# A nanobody against RPUSD3

We start with a nanobody that sits against human mitochondrial mRNA pseudouridine synthase RPUSD3 using all three CDR loops and part of its framework. Every structure and every change in binding we discuss is a prediction; none has been measured.

The target: LGVRPVPEDAGFGTEARHQRQPRGSCQRSGPLGDQPFAGLLPKNLSREELVDALRAAVVDRKGPLVTLNKPQGLPVTGKPGELTLFSVLPELSQSLGLREQELQVVRASGKESSGLVLLSSCPQTASRLQKYFTHARRAQRPTATYCAVTDGIPAASEGKIQAALKLEHIDGVNLTVPVKAPSRKDILEGVKKTLSHFRVVATGSGCALVQLQPLTVFSSQLQVHMVLQLCPVLGDHMYSARVGTVLGQRFLLPAENNKPQRQVLDEALLRRLHLTPSQAAQLPLHLHLHRLLLPGTRARDTPVELLAPLPPYFSRTLQCLGLRLQ

The starting binder: EVQLVESGGGLVKPGGSLRLSCAASGFTFSNYAAAWFRQAPGKEREFVSAISWSGSTTYADSVKGRFTISRDNAKNSLYLQMNSLRAEDTAVYYCAATPGYEDFYSSHEYDYWGQGTLVTVSS

Backbone model:
Amino acid sequence: LGVRPVPEDAGFGTEARHQRQPRGSCQRSGPLGDQPFAGLLPKNLSREELVDALRAAVVDRKGPLVTLNKPQGLPVTGKPGELTLFSVLPELSQSLGLREQELQVVRASGKESSGLVLLSSCPQTASRLQKYFTHARRAQRPTATYCAVTDGIPAASEGKIQAALKLEHIDGVNLTVPVKAPSRKDILEGVKKTLSHFRVVATGSGCALVQLQPLTVFSSQLQVHMVLQLCPVLGDHMYSARVGTVLGQRFLLPAENNKPQRQVLDEALLRRLHLTPSQAAQLPLHLHLHRLLLPGTRARDTPVELLAPLPPYFSRTLQCLGLRLQ
Amino acid sequence: EVQLVESGGGLVKPGGSLRLSCAASGFTFSNYAAAWFRQAPGKEREFVSAISWSGSTTYADSVKGRFTISRDNAKNSLYLQMNSLRAEDTAVYYCAATPGYEDFYSSHEYDYWGQGTLVTVSS
């Protein structure tokens, strides 16, 4: 079940009550003949199959609100004809018995991440919640918590990450690039200041389980924020090459000179994950929108918490690395 | 000075067509996602359509198949072709732009806004 009331702790803290991950040694991926990682969308998914998958991904329904656990790799929007979340909302609405009601996206995780999507069949409710999320971000009150597994352990156990980011189109690829000390001209060219909070929940095998709370909206900001901490998100095949290593020391490489390439993991980590280098090159991004706080139904009520379970590949990684979500 | 200026609104009969334009100046329009929103009297401002800086488009279900968003970066312009207009399309239409996010449709996330152009669909 993806919804429960939150006691007065609205910060990072989802405490120990909890779905615990199995402990101990990592299981090999025995039944994954066609897919090295469980829980990913099939490559040649039909429109009907996507609607069925999304209906099965519903984790909560409350009044006009429908909450999904979006699979990694599903675009929210796209070009005409592309299979996206938006493209199948009418069919999903019909499948859920909301026939003449339009489902509207209130909040969603991005294409490369997995996790919570909040939909509303009521336009007034959608508008109210969109205002709520925006005002909370501007007031620096986080409402969204992502879980990530990082290759590397941040030096601090918690902190803030600030970066000015720009979207660049380089060699047919859209890339998010940090900009140092942005000028007024840079801002008019599309540079935007970004902010997230992080907290390290667990460490093991040279990796960390990190909670991330964005306070701004920008493409790939959490991936780039973790690169700036020299701790790329596991499965980040877009930005991880910006972290170089010389004599065991990590350093930041210029973004303009380090195009996307498949993430390279050291041998010890590969053994720990029971992956070949070929399988590691296909790792899904380990970035999951795990928790959303919604306003209570009455002004004095505590916020309502929505939860999306971790995807199977994410849980497997935690088990292999001896990490626990806490 | 950043400006988005809409034009092309007016009175049209049901079933008719209009083309809205939005001229952008004072910023590098090609680096921004752009969108049309509308607000009918007594109603919340609502999403109509968006186009990313890379060309991906999104439409509200109520206008899909009838409206077409496009952009011309050489002219710093955003367009909305509106066909098969209905009385419920009557609203003030707003042009909006935001950097760094290709497909966001919440009005509260857009940085720059035009002043609006009125579209009236009436017999």
């Amino acid at each position: 079940l993806g919804v429960r009331p939150v006691p007065e702790d609205a910060g990072f803290g989802t405490e120990a009550r909890h779905q615990r991950q199995p402990r101990g040694s990592c299981q090999r991926s025995g039944p994954l003949g066609d897919q090295p990682f469980a829980g990913l969308l099939p490559k040649n998914l039909s429109r009907e199959e996507l609607v069925d998958a999304l209906r099965a991904a519903v984790v909560d329904r409350k009044g006009p609100l429908v909450t999904l656990n979006k699979p990694q790799g599903l675009p929210v929007t796209g070009k005409p004809g592309e299979l996206t979340l938006f493209s199948v909302l009418p069919e999903l609405s019909q499948s859920l018995g909301l026939r003449e009601q339009e489902l509207q996206v209130v909040r969603a995780s991005g294409k490369e991440s997995s996790g919570l999507v909040l939909l509303s069949s009521c336009p007034q409710t959608a508008s109210r919640l969109q205002k709520y999320f925006t005002h909370a971000r501007r007031a620096q009150r986080p409402t969204a918590t992502y879980c990530a597994v990082t290759d590397g352990i941040p030096a601090a156990s918690e902190g803030k990450i600030q970066a000015a980011l720009k979207l660049e189109h380089i060699d047919g690829v859209n890339l998010t690039v940090p900009v140092k000390a942005p000028s007024r001209k840079d801002i008019l060219e599309g540079v935007k200041k970004t902010l997230s909070h992080f907290r390290v929940v667990a460490t093991g095998s040279g990796c960390a389980l990190v909670q991330l709370q964005p306070l701004t909206v920008f493409s790939s900001q959490l991936q780039v924020h973790m690169v700036l901490q020299l701790c790329p998100v596991l499965g980040d095949h877009m930005y991880s090459a910006r972290v170089g290593t010389v004599l065991g020391q990590r350093f930041l490489l210029p973004a303009e000179n380090n195009k996307p390439q498949r993430q390279v993991l050291d041998e010890a980590l590969l053994r720990r994950l029971h992956l070949t280098p070929s399988q590691a090159a296909q790792l899904p991004l380990h970035l999951h929108l795990h928790r959303l706080l919604l306003p209570g139904t009455r002004a004095r009520d505590t916020p309502v918490e929505l939860l999306a379970p971790l995807p199977p590949y994410f849980s497997r990684t935690l088990q292999c690395l001896g990490l626990r979500l806490q | 000075e950043v400006q988005l200026v809409e034009s092309g609104g007016g009175l049209v009969k049901p079933g008719g067509s209009l083309r809205l334009s939005c001229a952008a100046s004072g910023f590098t329009f090609s680096n921004y996602a752009a969108a049309w929103f509308r607000q009918a009297p007594g109603k919340e401002r609502e999403f109509v359509s968006a186009i990313s800086w890379s060309g991906s488009t999104t439409y509200a279900d109520s206008v899909k198949g009838r409206f077409t968003i496009s952009r011309d970066n050489a002219k710093n312009s955003l367009y909305l072709q509106m066909n098969s207009l209905r009385a419920e399309d009557t609203a003030v239409y707003y042009c909006a732009a935001t950097p760094g996010y290709e497909d966001f449709y919440s009005s509260h996330e857009y940085d720059y806004w035009g002043q609006g152009t009125l579209v009236t669909v009436s017999s």

Numbering runs sequentially along each chain, not by an antibody scheme. CDR1 hydrogen-bonds to the target's backbone from Ile187 to Glu189. CDR2 rests Trp53 on the target strand around Leu167 and also meets the target loop at Gly78. CDR3 reaches target Thr77, Val105 and Ser219, plus the helix carrying Gln130.

Each mutant is made from, and compared with, the best design so far, which we call the template.

## The CDR2 edge and CDR3

We begin with S56T and T58Y, a pair computed to be strongly unfavorable. In the template, binder Ser56 lies against target Gly78, and binder Thr58 against target Thr77 and Phe86. The mutant cannot be placed reliably, so we have no new contacts to interpret.

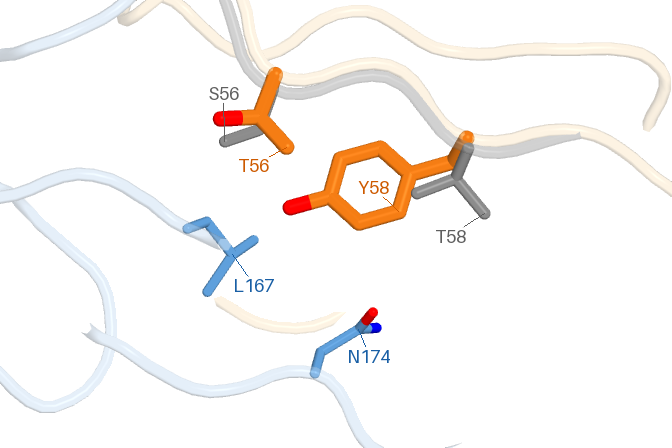
T58Y and S56T near target Leu167 and Asn174, with the old binder overlaid on the new pose, old side chains gray, new ones orange and target residues blue. Dashes in these pictures mark polar contacts in a single prediction; the discussion ignores those that don't recur across predictions.

F27W with Y105S is computed to be probably unfavorable. Binder position 27 only grazes target Leu188 either way. Binder Tyr105, however, packs against target Phe86 and Val105 and hydrogen-bonds to the latter's backbone. Serine keeps none of this and the pose shifts, making the lost tyrosine the likelier cause.

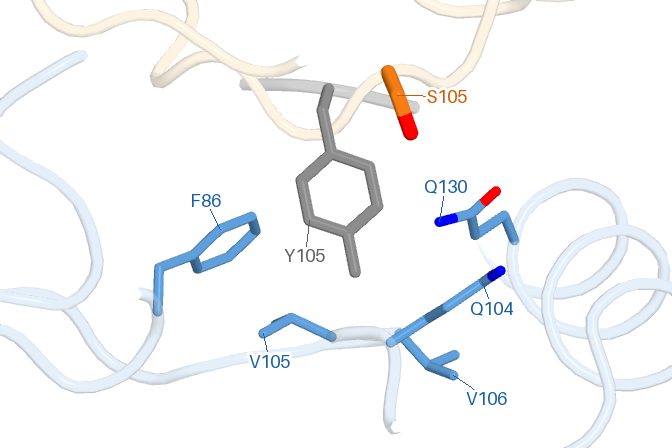
Y105S with target Phe86, Val105 and Gln130.

For T58Y with S107T, the computed result is very unfavorable. Binder Ser107 has no lasting contact to lose, and the mutant's pose is uncertain, so the contacts leave this unexplained.

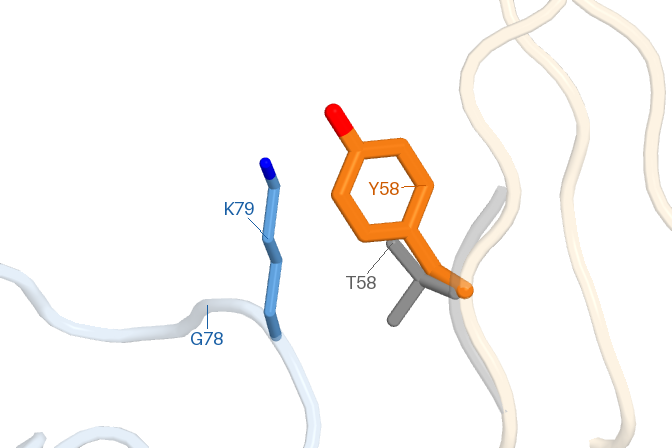
T58Y near target Gly78 and Lys79, with the old binder overlaid on the new pose.

Pairing T58Y with E109M is computed to be highly unfavorable. Binder Glu109 hydrogen-bonds to target Thr134 and forms a salt bridge with target Arg137, roles that uncharged methionine cannot readily fill. No dependable pose emerges, and either swap could be responsible.

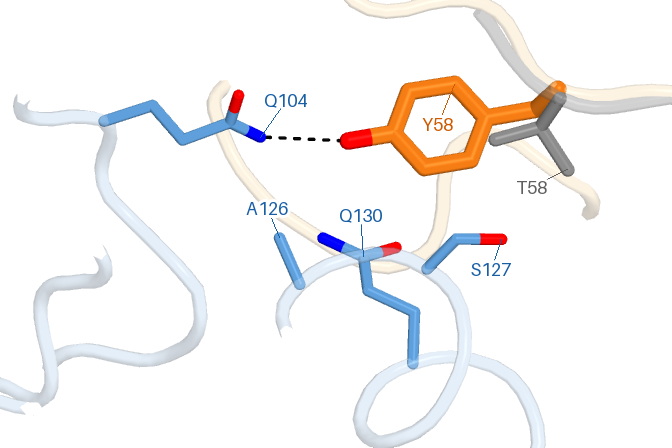
T58Y near target Gln104, Ser127 and Gln130, with the old binder overlaid on the new pose.

Next, T58Y with S106G is computed to be strongly unfavorable. Binder Tyr58 settles against target Gly78 instead of Thr77 and Phe86. Binder Gly106 loses serine's contact with target Gln130, while binder His108 loses packing and Glu109 its salt bridge. Glycine's flexibility may loosen this stretch of CDR3.

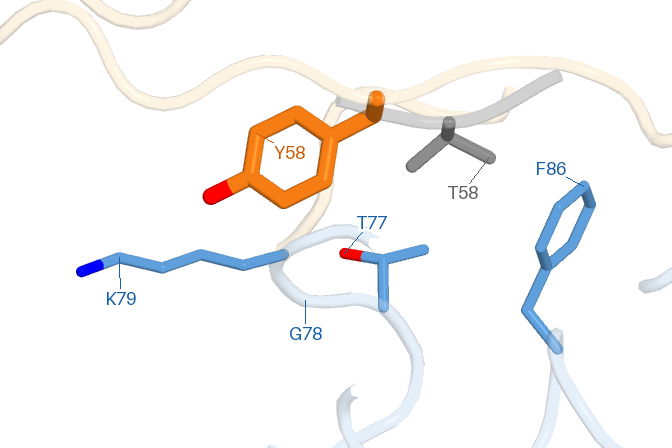
T58Y with target Thr77, Gly78 and Phe86.

## The helix around target Gln130

T58Y with H108Y is computed to be favorable, and this mutant becomes the template. Binder Tyr108 keeps histidine's packing against target Gln130, Lys131 and Thr134, adding a hydrogen bond to target Ser127 and a backbone hydrogen bond with target Arg138. Binder Tyr58 covers target Thr77 and Gly78. Given how T58Y fares with other partners, tyrosine's longer reach along the helix plausibly makes the difference, though it is not tested alone.

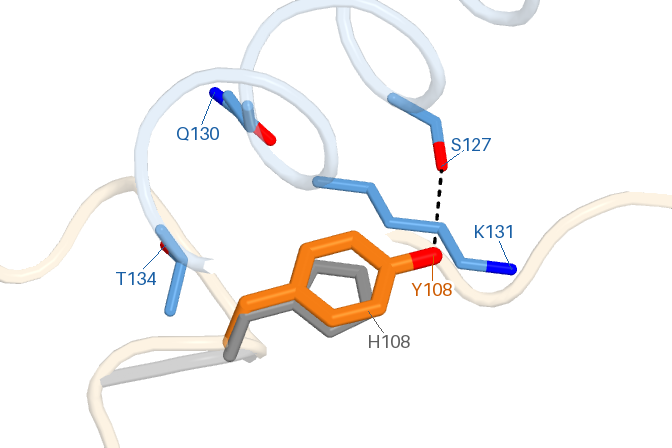
H108Y with target Ser127, Gln130, Lys131 and Thr134.

Now take W53Y and Y108H, computed to be very unfavorable together. They shrink the ring lying on target Leu167, Glu168, His169 and Asn174 and remove the tyrosine that reaches target Ser127. Either could matter, and the resulting pose is unreliable.

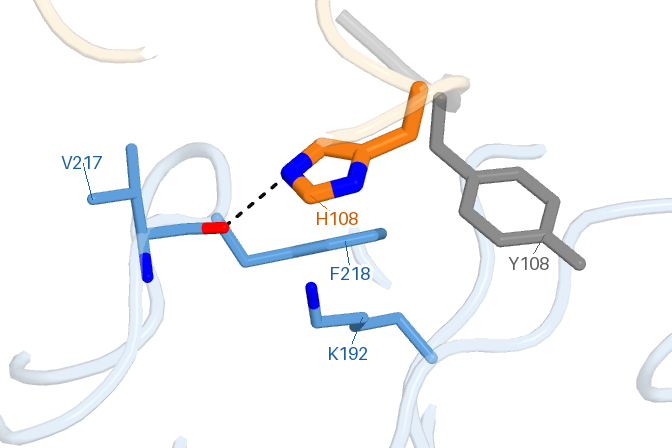
Y108H near target Lys192, Val217 and Phe218, with the old binder overlaid on the new pose.

D103T with Y108H is computed to be strongly unfavorable. Binder Asp103 has no stable contact in this template, so suspicion falls on losing Tyr108, but there is no trustworthy pose to check.

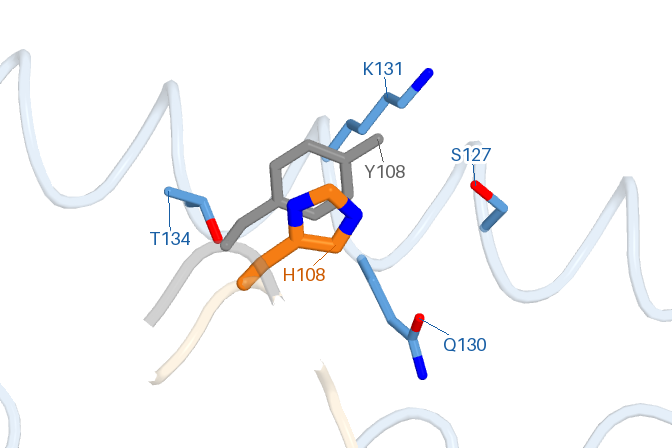
Y108H with target Ser127, Gln130, Lys131 and Thr134.

With D103L and Y108H, the computed outcome is again highly unfavorable, and the pose unresolved. The shared return to histidine suggests that this template depends on Tyr108's hold on the helix.

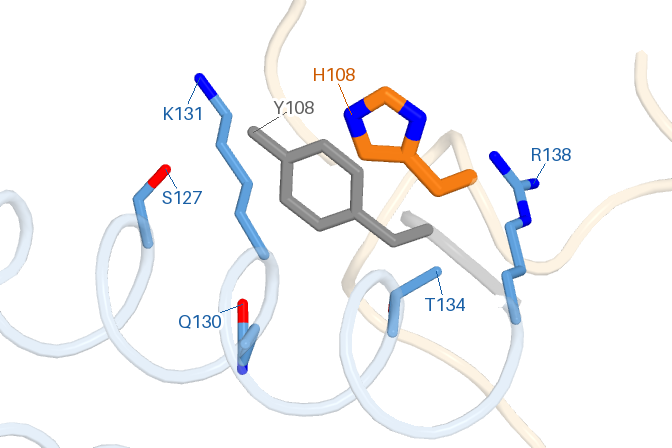
Y108H with target Ser127, Thr134 and Arg138.

Combining D61K, T98E, S106E and Y108H is computed to be favorable, giving a new template. The pose shifts. Where binder Ser106 touched target Gln130, Glu106 forms salt bridges with target Arg107 and Arg137, and binder His108 moves to target Val217. Binder Lys61 replaces an acid beside target Glu102, presumably easing repulsion, while binder position 98 still only brushes target Lys192. Better charge matching may be what makes the tyrosine dispensable.

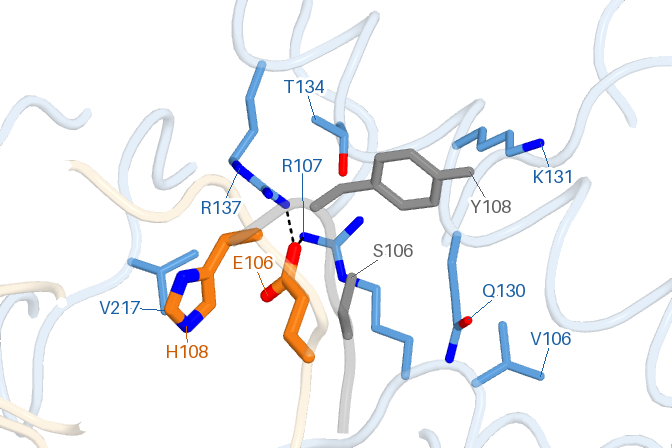
Y108H and S106E with target Arg107, Gln130, Arg137 and Val217.

## CDR2 and the neighboring framework

The mutant with S54Y, K61R and Y101L is computed to be slightly unfavorable. Binder Tyr54 gains a hydrogen bond to target His169, and binder Arg61 leaves target Glu102 for the backbone of target Phe86 and Ser87. Binder position 101 stays peripheral. As the pose shifts, though, CDR1 loses contacts with target Leu188, perhaps outweighing those gains.

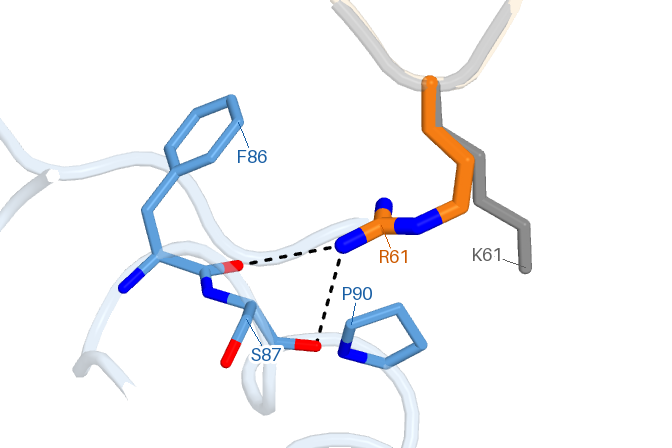
K61R near target Phe86, Ser87 and Pro90, with the old binder overlaid on the new pose.

On its own, S56E is computed to be strongly unfavorable. The glutamate keeps serine's contact with target Gly78 and reaches target Lys79, without forming a salt bridge. Meanwhile the binder shifts: its Tyr32 loses target Leu188, and its Trp53 loses target Glu168. New salt bridges from binder Lys61 apparently cannot compensate.

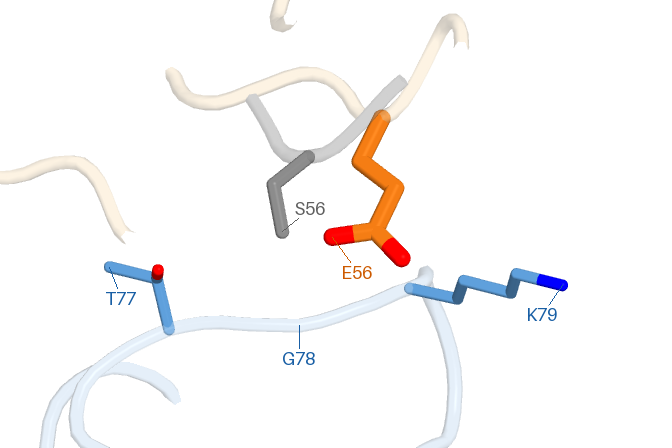
S56E with target Thr77, Gly78 and Lys79.

A34M, K61D and E106D together are computed to be very unfavorable. Binder position 34 makes no lasting contact either way. Binder Asp61 loses lysine's contact with target Glu102, and the shorter Asp106 gives up the arginine salt bridges for target Gln130. Undoing the charge matching is a plausible cause.

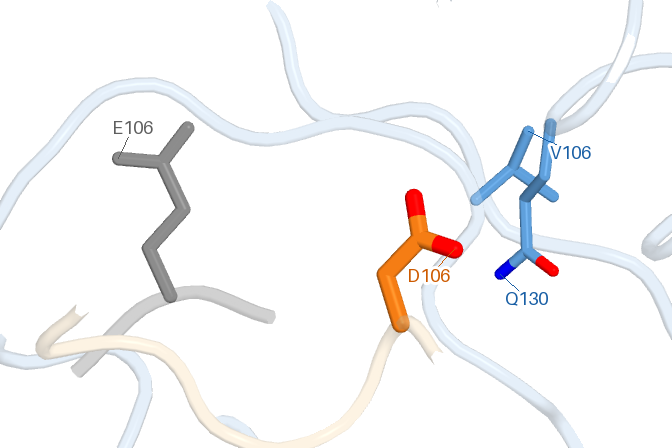
E106D near target Val106 and Gln130, with the old binder overlaid on the new pose.

## CDR1 and the middle of CDR3

For N31R, Y101L, D103E and E106D, the computed change is favorable, and all are carried forward. Binder Asn31 hydrogen-bonds to the backbone of target Glu189; Arg31 instead reaches the backbone of target Leu167 and forms a salt bridge with target Glu168. Binder Glu103 keeps aspartate's hydrogen bonding to target Thr77, and binder Leu101 hardly engages. Binder Asp106 again loses the salt bridges, so gains elsewhere, perhaps at Arg31, seem to cover that loss in this shifted pose.

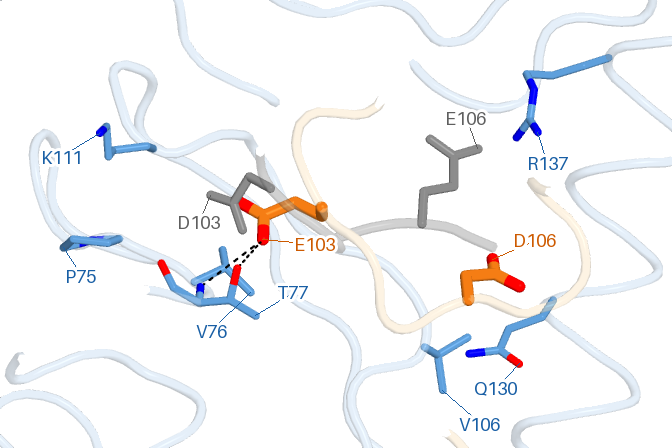
D103E and E106D with target Val76, Thr77, Gln130 and Arg137.

The set R31H, S56E, K61R, E102D and S107A is computed to be slightly favorable and becomes the template. Binder His31 trades the bridge to target Glu168 for the backbone of Glu189. Possibly offsetting that, binder Arg61 forms a salt bridge with target Glu102, and the binder's own Asp102 adds a hydrogen bond to target Ser219. Binder Glu56 touches target Lys79 and is tolerated here, while binder position 107 remains unengaged.

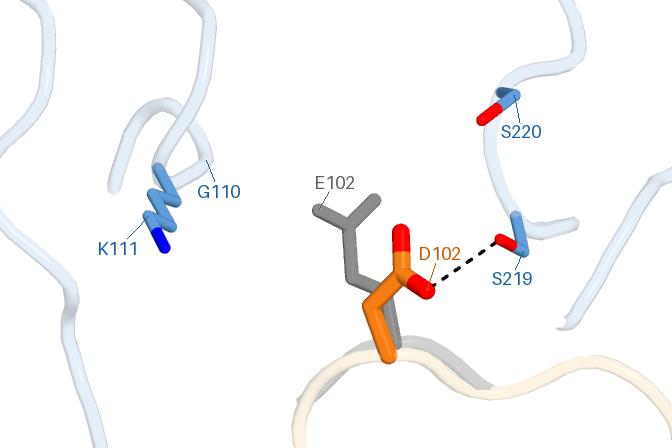
E102D with target Lys111, Ser219 and Ser220.

H31R with S54T is computed to be slightly favorable, and both swaps are kept. Binder Arg31 regains target Leu167 and Glu168, while binder Thr54 exchanges serine's hydrogen bond to target Asn174 for packing against target His169. The restored salt bridge is an appealing explanation, but we cannot separate the swaps.

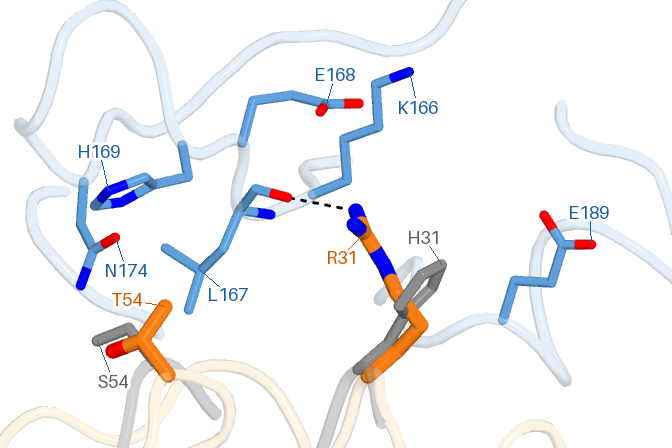
H31R and S54T with target Leu167, Glu168, His169, Asn174 and Glu189.

## The whole interface

That mutant is the best overall, with a confidently modelled interface and predicted binding far more favorable than at the start. It carries N31R, S54T, S56E, T58Y, D61R, T98E, Y101L, E102D, D103E, S106D and S107A.

Its sequence: EVQLVESGGGLVKPGGSLRLSCAASGFTFSRYAAAWFRQAPGKEREFVSAISWTGETYYARSVKGRFTISRDNAKNSLYLQMNSLRAEDTAVYYCAAEPGLDEFYDAHEYDYWGQGTLVTVSS

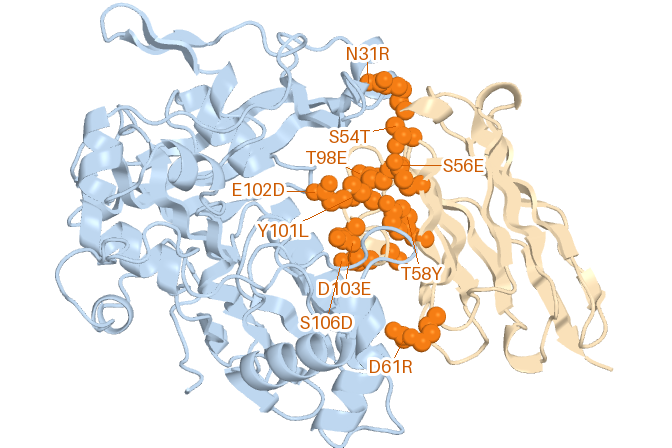
The whole final complex, with the target pale blue, the binder pale orange and side chains that differ from the start as orange spheres.

So what does RPUSD3 want? Most swaps come in groups, so we are inferring. The predictions favor keeping the binder's aromatic contacts: Tyr32 by target Leu188, Trp53 on the strand around target Leu167, and probably Tyr105 at target Val105. They favor positive side chains at binder positions 31 and 61, near target Glu168 and Glu102 respectively. In CDR3 they favor acids, with Glu98 facing target Lys192, Asp102 target Ser219, and Glu103 target Thr77.

Along the helix, the predicted preference depends on context: binder Tyr58 fares well only alongside Tyr108, or in designs that include an acid at 106. The predictions argue against stripping binder 105 or 106 down to serine or glycine respectively, against returning an acid to 61, and against making S56E alone. Above all, they caution against gaining a local contact at the cost of CDR1's hold on target Leu188.